# A nanobody against an acidic face of acyl carrier protein

The surface this nanobody covers on a bacterial acyl carrier protein is mostly helical, with loops along its edges. Acidic side chains lie among exposed nonpolar ones, and a histidine flanked by a glycine sits to one side. The structures and binding effects described here come from computation, and only experiments could confirm them.

Target sequence: MSNVVSTEILEKVKTIVSGHLGKPVEEIKQESSITGDLGADSLDIVELIMALEQEFHCEIPDEAAETLKTIQDVVLYVQNKVPAATSEKTAH

Starting nanobody: EVQLVESGGGVVQPGGSLRLSCAASGFTLGNYKNYWYRQAAGIERELIASIHTNGFTFYVDSVKGRFTISRDNSENTMYLQMNSLRAEDTGLYYCAAYLPGGGGGKGLLALDYWGQGTLVTVSS

Residues are numbered sequentially along each chain, without an antibody numbering scheme. The target's helices contribute G19, H20, S42, L43, D44, E47, M50, A51 and Q54 to the site, and its loops add G22, G39, A40 and D41.

The binder begins with all three of its complementarity-determining regions (CDRs) engaged. In CDR1, K33 forms a salt bridge with target D44, and Y35 rests against target L43, as does Y98 of CDR3. In CDR2, S50 and H52 hydrogen-bond to target E47, while F56 and F58 lie against the helices. From the framework, L47 meets target M50, and D61 makes a backbone hydrogen bond with target Q54. Each step below mutates the binder and compares the result with the running best, initially the starting design.

## CDR2 and the surface around target H20

Step 1 makes F56->Q in CDR2, which is predicted to bind worse. The phenylalanine lies over target G19 and H20, where glycine's lack of a side chain lets a flat ring approach the helix closely. Glutamine is flexible and polar, and probably covers that spot less well. The variant cannot be placed reliably on the target, so its own contacts are unknown.

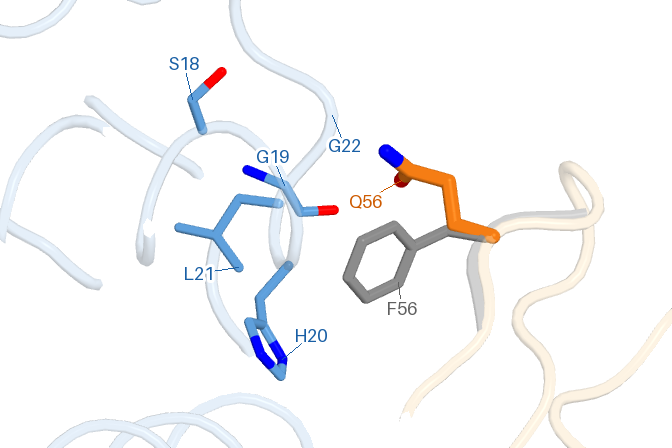
F56->Q is laid onto the earlier design's pose near target G19, H20 and G22, with the old side chain gray, the new one orange and target residues blue. These views use one predicted model apiece and draw its polar contacts as dashes; the text counts only contacts that most of the models share.

Step 2, F58->N in the same region, is expected to hurt. Binder F58 spans target H20, M50 and A51, a largely nonpolar patch. No dependable pose emerges for the variant, but a short amide seems unlikely to replace so broad a hydrophobic surface.

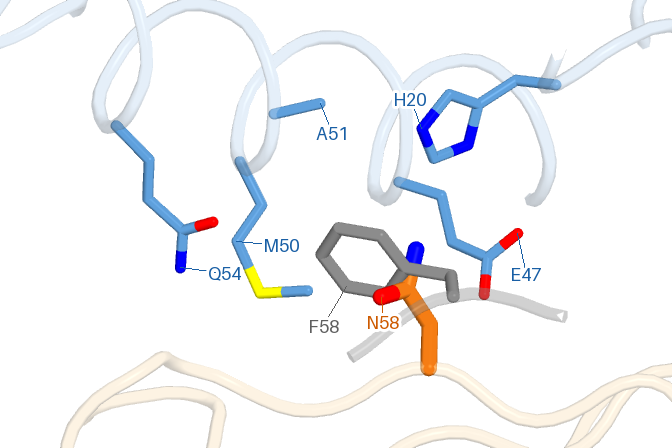
F58->N is shown with target H20, E47, M50, A51 and Q54.

With F56->L in step 3, predicted affinity is lower. Leucine keeps the hydrophobic character of the ring that covered target G19 and H20, but it is branched instead of flat. Its placement is uncertain, though the result suggests that hydrophobicity alone is insufficient here.

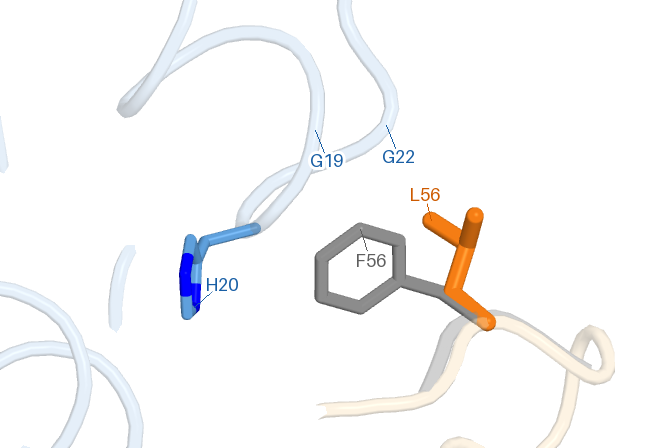
F56->L is laid onto the earlier design's pose beside target G19, H20 and G22.

Step 4 introduces F58->H, and the variant is predicted to bind worse. Histidine is aromatic, yet smaller and more polar than phenylalanine, which may suit target M50 and A51 poorly. The modelled complex is too uncertain to show which contacts survive.

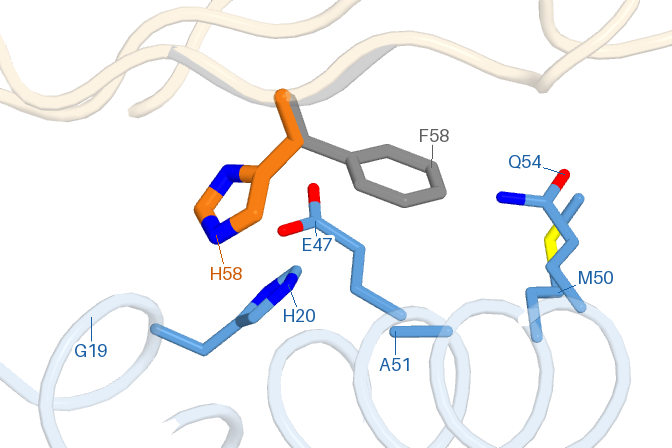
F58->H is laid onto the earlier design's pose among target H20, E47, M50, A51 and Q54.

In step 5, H52->R in CDR2 lowers predicted affinity. Binder H52 hydrogen-bonds to target E47, so a positive arginine might look like a natural replacement. The variant has no trustworthy pose, however, and the longer side chain may simply not fit where a compact ring already reaches the carboxylate.

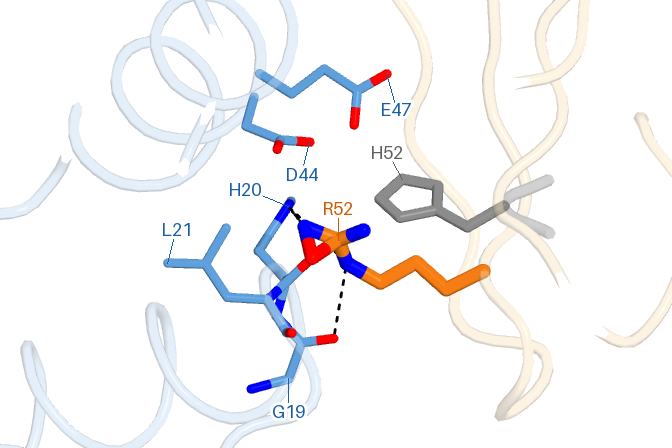
H52->R is shown with target G19, H20, L21, D44 and E47.

Step 6, F56->Y, is expected to hurt. Tyrosine adds only a hydroxyl to the ring covering target G19 and H20. Drawing that group out of water could carry a cost, but without a settled pose the contacts cannot explain the result.

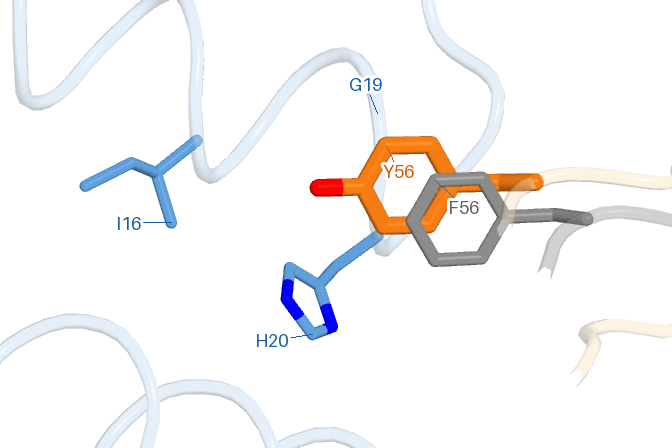
F56->Y is shown beside target I16, G19 and H20.

## Around target L43 and E47

Step 7 places L111->D in CDR3, and predicted affinity is lower. The leucine only grazes target L43, and the aspartate variant cannot be positioned with confidence. A negative charge is plausibly unwelcome beside a nonpolar residue that has target D41 and D44 as neighbours.

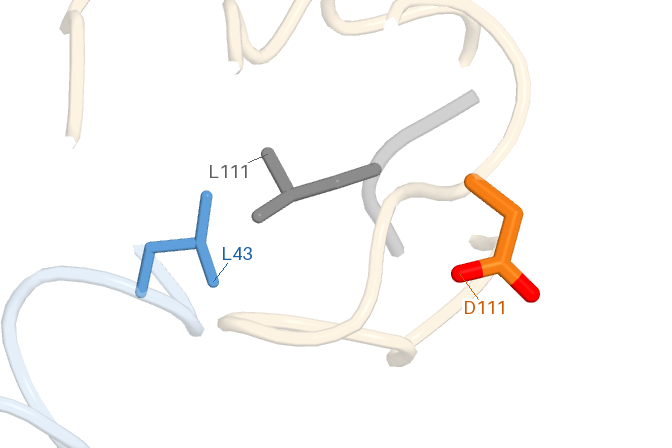
L111->D is laid onto the earlier design's pose next to target L43.

The variant in step 8, S50->A in CDR2, is predicted to bind worse. Alanine lacks the hydroxyl with which binder S50 can hydrogen-bond to target E47. Losing that bond is the simplest explanation, although the new binding geometry is unresolved.

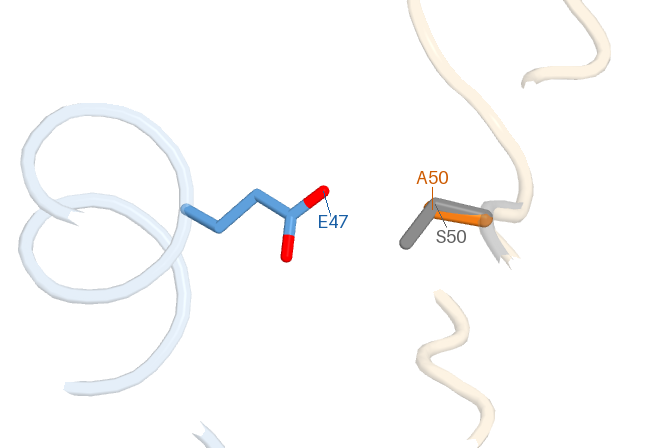
S50->A is laid onto the earlier design's pose next to target E47.

Step 9 makes P100->K in CDR3, which is predicted to bind better and becomes the running best. Neither the proline nor the lysine holds a consistent contact with the target at this stage, so direct contacts do not explain the gain. A positive charge near an acidic surface may help, as may freeing the loop from proline's constrained backbone.

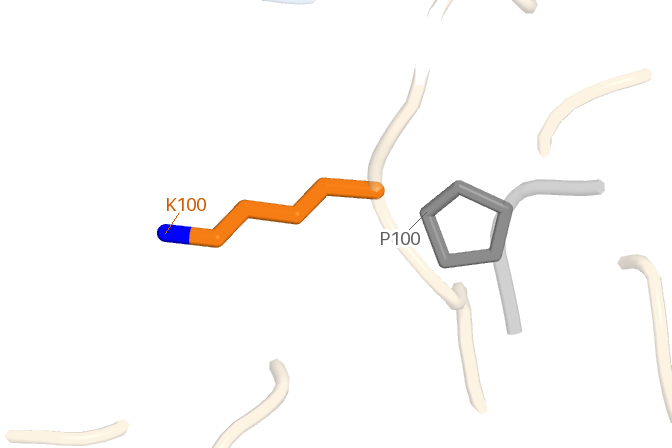
P100->K is shown with no target residue close enough to be drawn.

After Y35->W in CDR1, step 10, predicted affinity is far lower. In the running best, binder Y35 makes only a glancing contact with target L43, and the tryptophan variant has no reliable pose. So light a contact hardly accounts for so large a drop. The bulkier ring may instead crowd the interface or disturb neighbouring binder residues.

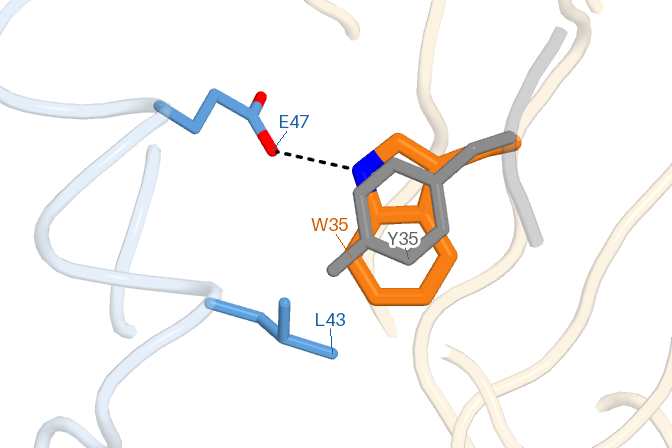
Y35->W is shown with target L43 and E47.

Step 11, L111->M in CDR3, is expected to help, and it joins K100 in the running best. By now the leucine sits against target L43, and methionine keeps that contact. The visible gain lies elsewhere, as binder K100 forms a salt bridge with target D44. An unbranched, flexible side chain may let the loop settle so that the hydrophobic contact and the charge pair can coexist.

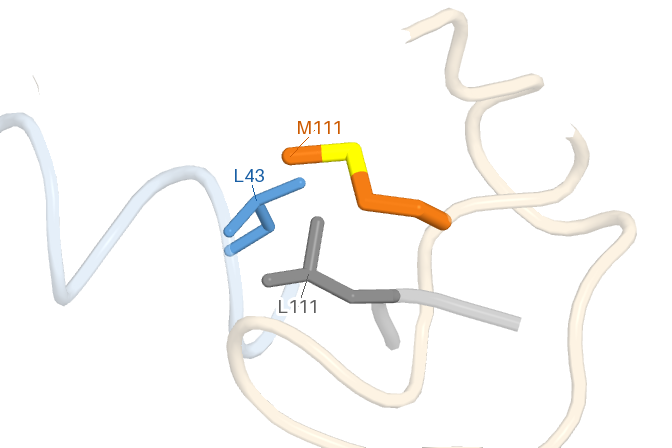
L111->M is shown beside target L43.

## CDR3 and the loop carrying target D41

Step 12 makes K100->R, and the variant is predicted to bind worse. In the running best, the lysine hydrogen-bonds to the backbone of target G39 and forms salt bridges with target D41 and D44. Arginine merely leans on D41, while binder Y98 loses its hydrogen bond to that residue and binder Y35 loses contact with target L43. Since the charge is unchanged, the shape and reach of lysine's compact amino group appear to matter.

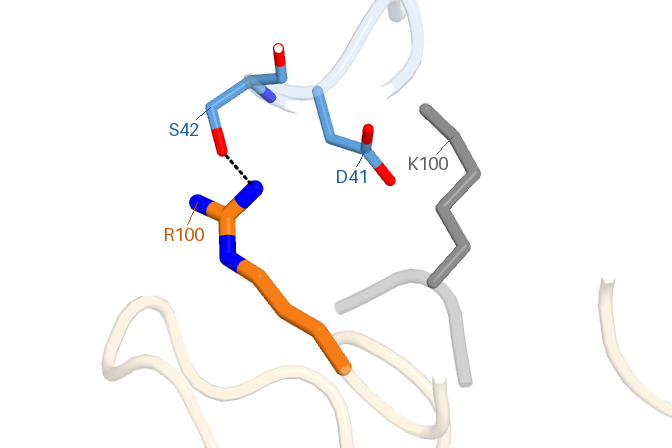
K100->R is shown near target D41 and S42, with the old binder laid onto the new pose.

Y98->M in CDR3, step 13, is expected to hurt greatly. The tyrosine lies against target D41 and L43 and hydrogen-bonds to D41, whereas methionine retains only the L43 contact. Binder K100 also loses its links to target G39 and D44, suggesting that Y98 helps hold the loop in place. New contacts from binder V60 to target M50 and from binder K64 to target Q54 do not compensate.

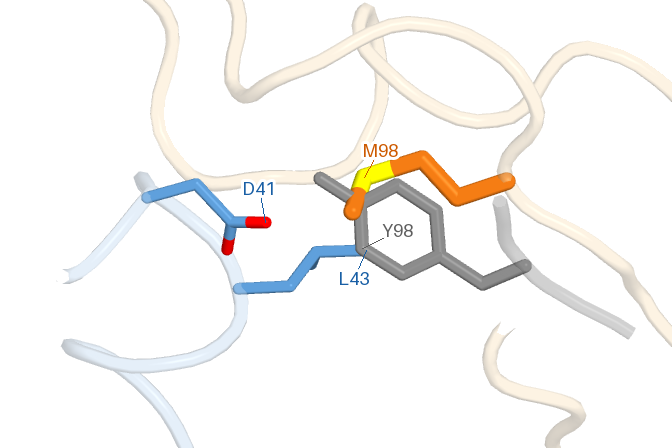
Y98->M is shown with target D41 and L43.

## The CDR2 rings against the helices

Step 14 applies F56->Y to a binder that now carries K100 and M111, and predicted affinity is again lower. This time the ring is modelled over target G19 and H20, with an added hydrogen bond to H20, and binder Y35 gains one to target E47. However, binder F58 loses contact with target E47, as does binder M111 with target L43. The new hydrogen bonds seem to come with a shift that costs more in packing than they return.

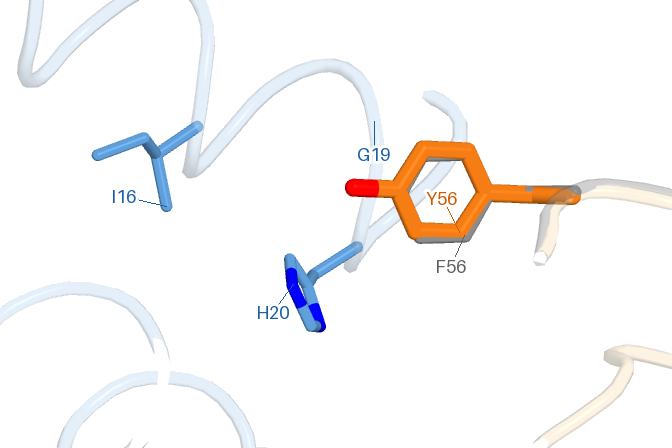
F56->Y is shown against target I16, G19 and H20.

In step 15, F58->M is predicted to bind far worse. The phenylalanine now reaches across target H20, E47, M50, A51 and Q54, while the methionine variant has no well-defined placement. Together with the asparagine and histidine results, this suggests that the position needs a side chain that is both broad and nonpolar.

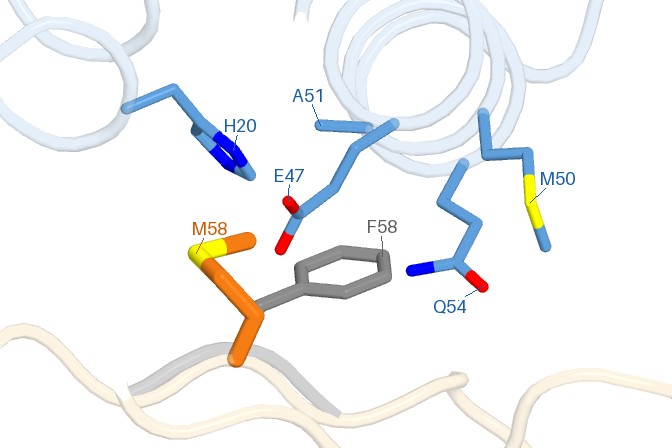
F58->M is laid onto the earlier design's pose among target H20, E47, M50, A51 and Q54.

## CDR3 between target D41 and L43

Predicted affinity is far lower with Y98->I in step 16. Like methionine, isoleucine still meets target L43 but gives up both the packing and the hydrogen bond with target D41. Binder K100 again separates from target G39 and D44. A nonpolar contact with L43 evidently supplies only part of what tyrosine provides.

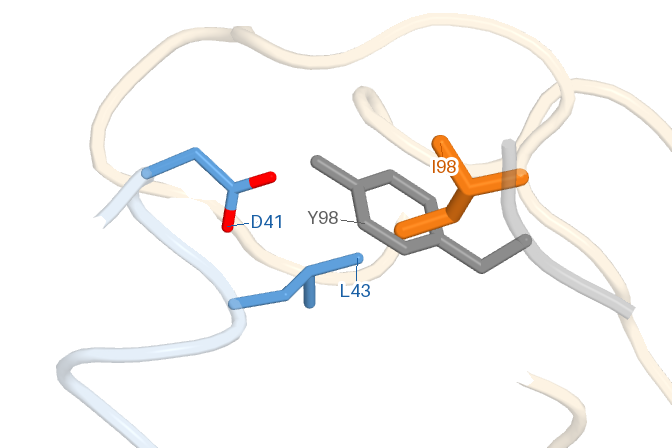
Y98->I is shown with target D41 and L43.

Step 17, Y98->F, is expected to hurt. Removing just the hydroxyl preserves contact with target L43, but the interactions with target D41 disappear, along with the bond from binder K100 to the target G39 backbone. The penalty is smaller than for methionine or isoleucine, which implies that the ring and the hydroxyl each contribute.

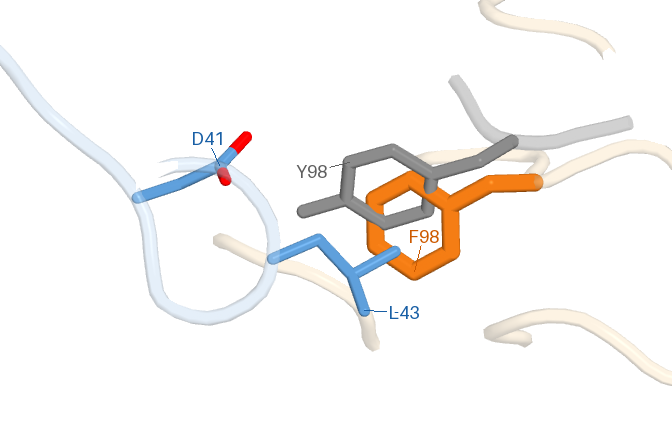
Y98->F is shown with target D41 and L43.

Step 18 introduces K100->F, which is predicted to bind worse. Phenylalanine makes no lasting target contact in place of lysine's bonds to target G39, D41 and D44. Binder Y98 also loses its hydrogen bond to D41, as it does with arginine at position 100. Mutating either Y98 or K100 thus disturbs the other, so the two probably support each other.

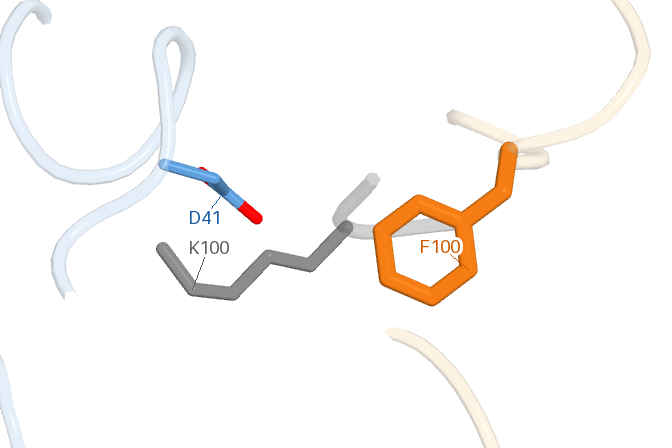
K100->F is shown near target D41, with the old binder laid onto the new pose.

## The rim near target G22

Step 19 makes N54->D in CDR2, and predicted affinity is higher, so the mutation is kept. Both asparagine and aspartate only brush target G22, and the contacts leave the gain unexplained. Aspartate may favor a useful conformation of the CDR2 turn. An acidic target therefore does not rule out a negative charge at the rim.

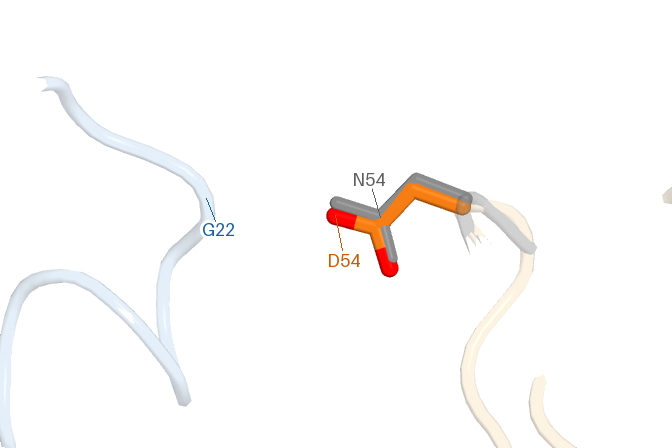
N54->D is shown beside target G22.

## The whole interface

The best design of the series is N54->D + P100->K + L111->M. It is predicted to bind far better than the start, with moderate confidence in the modelled interface.

Final nanobody: EVQLVESGGGVVQPGGSLRLSCAASGFTLGNYKNYWYRQAAGIERELIASIHTDGFTFYVDSVKGRFTISRDNSENTMYLQMNSLRAEDTGLYYCAAYLKGGGGGKGLLAMDYWGQGTLVTVSS

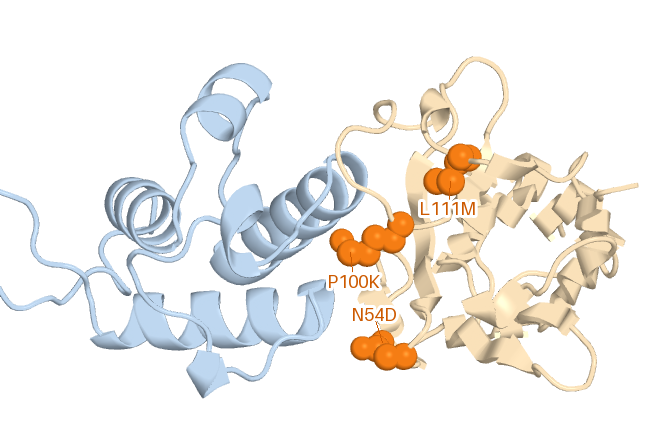
The final complex is shown with the target pale blue, the binder pale orange and the side chains that differ from the start as orange spheres.

Over the target's helices, the predictions favor flat, nonpolar rings: binder F56 on target G19 and H20, and binder F58 across the patch around target M50 and A51. Beside them, they favor compact hydrogen-bonding partners for target E47, supplied by binder S50 and H52. The modelled interface also pairs binder K33 with target D44, binder L47 with target M50, and binder Y59 and D61 with target Q54, though no mutation tests these positions.

Around the acidic loop, the preferred pair is binder Y98, whose ring and hydroxyl engage target L43 and D41, and binder K100, which reaches target D44 and the G39 backbone. Binder Y35 and a flexible, nonpolar M111 complete the cover over target L43. At the rim, aspartate is favored over asparagine at binder position 54, for reasons that remain unclear.

The predictions argue against non-aromatic or more polar replacements for binder F56 and F58, against removing the hydroxyl of S50 or Y98, and against aspartate at position 111. They also disfavor tryptophan at 35 and arginine at 52 or 100. Even on this acidic surface, a positive charge or an extra hydrogen bond is expected to help only when it fits without disturbing the contacts around it.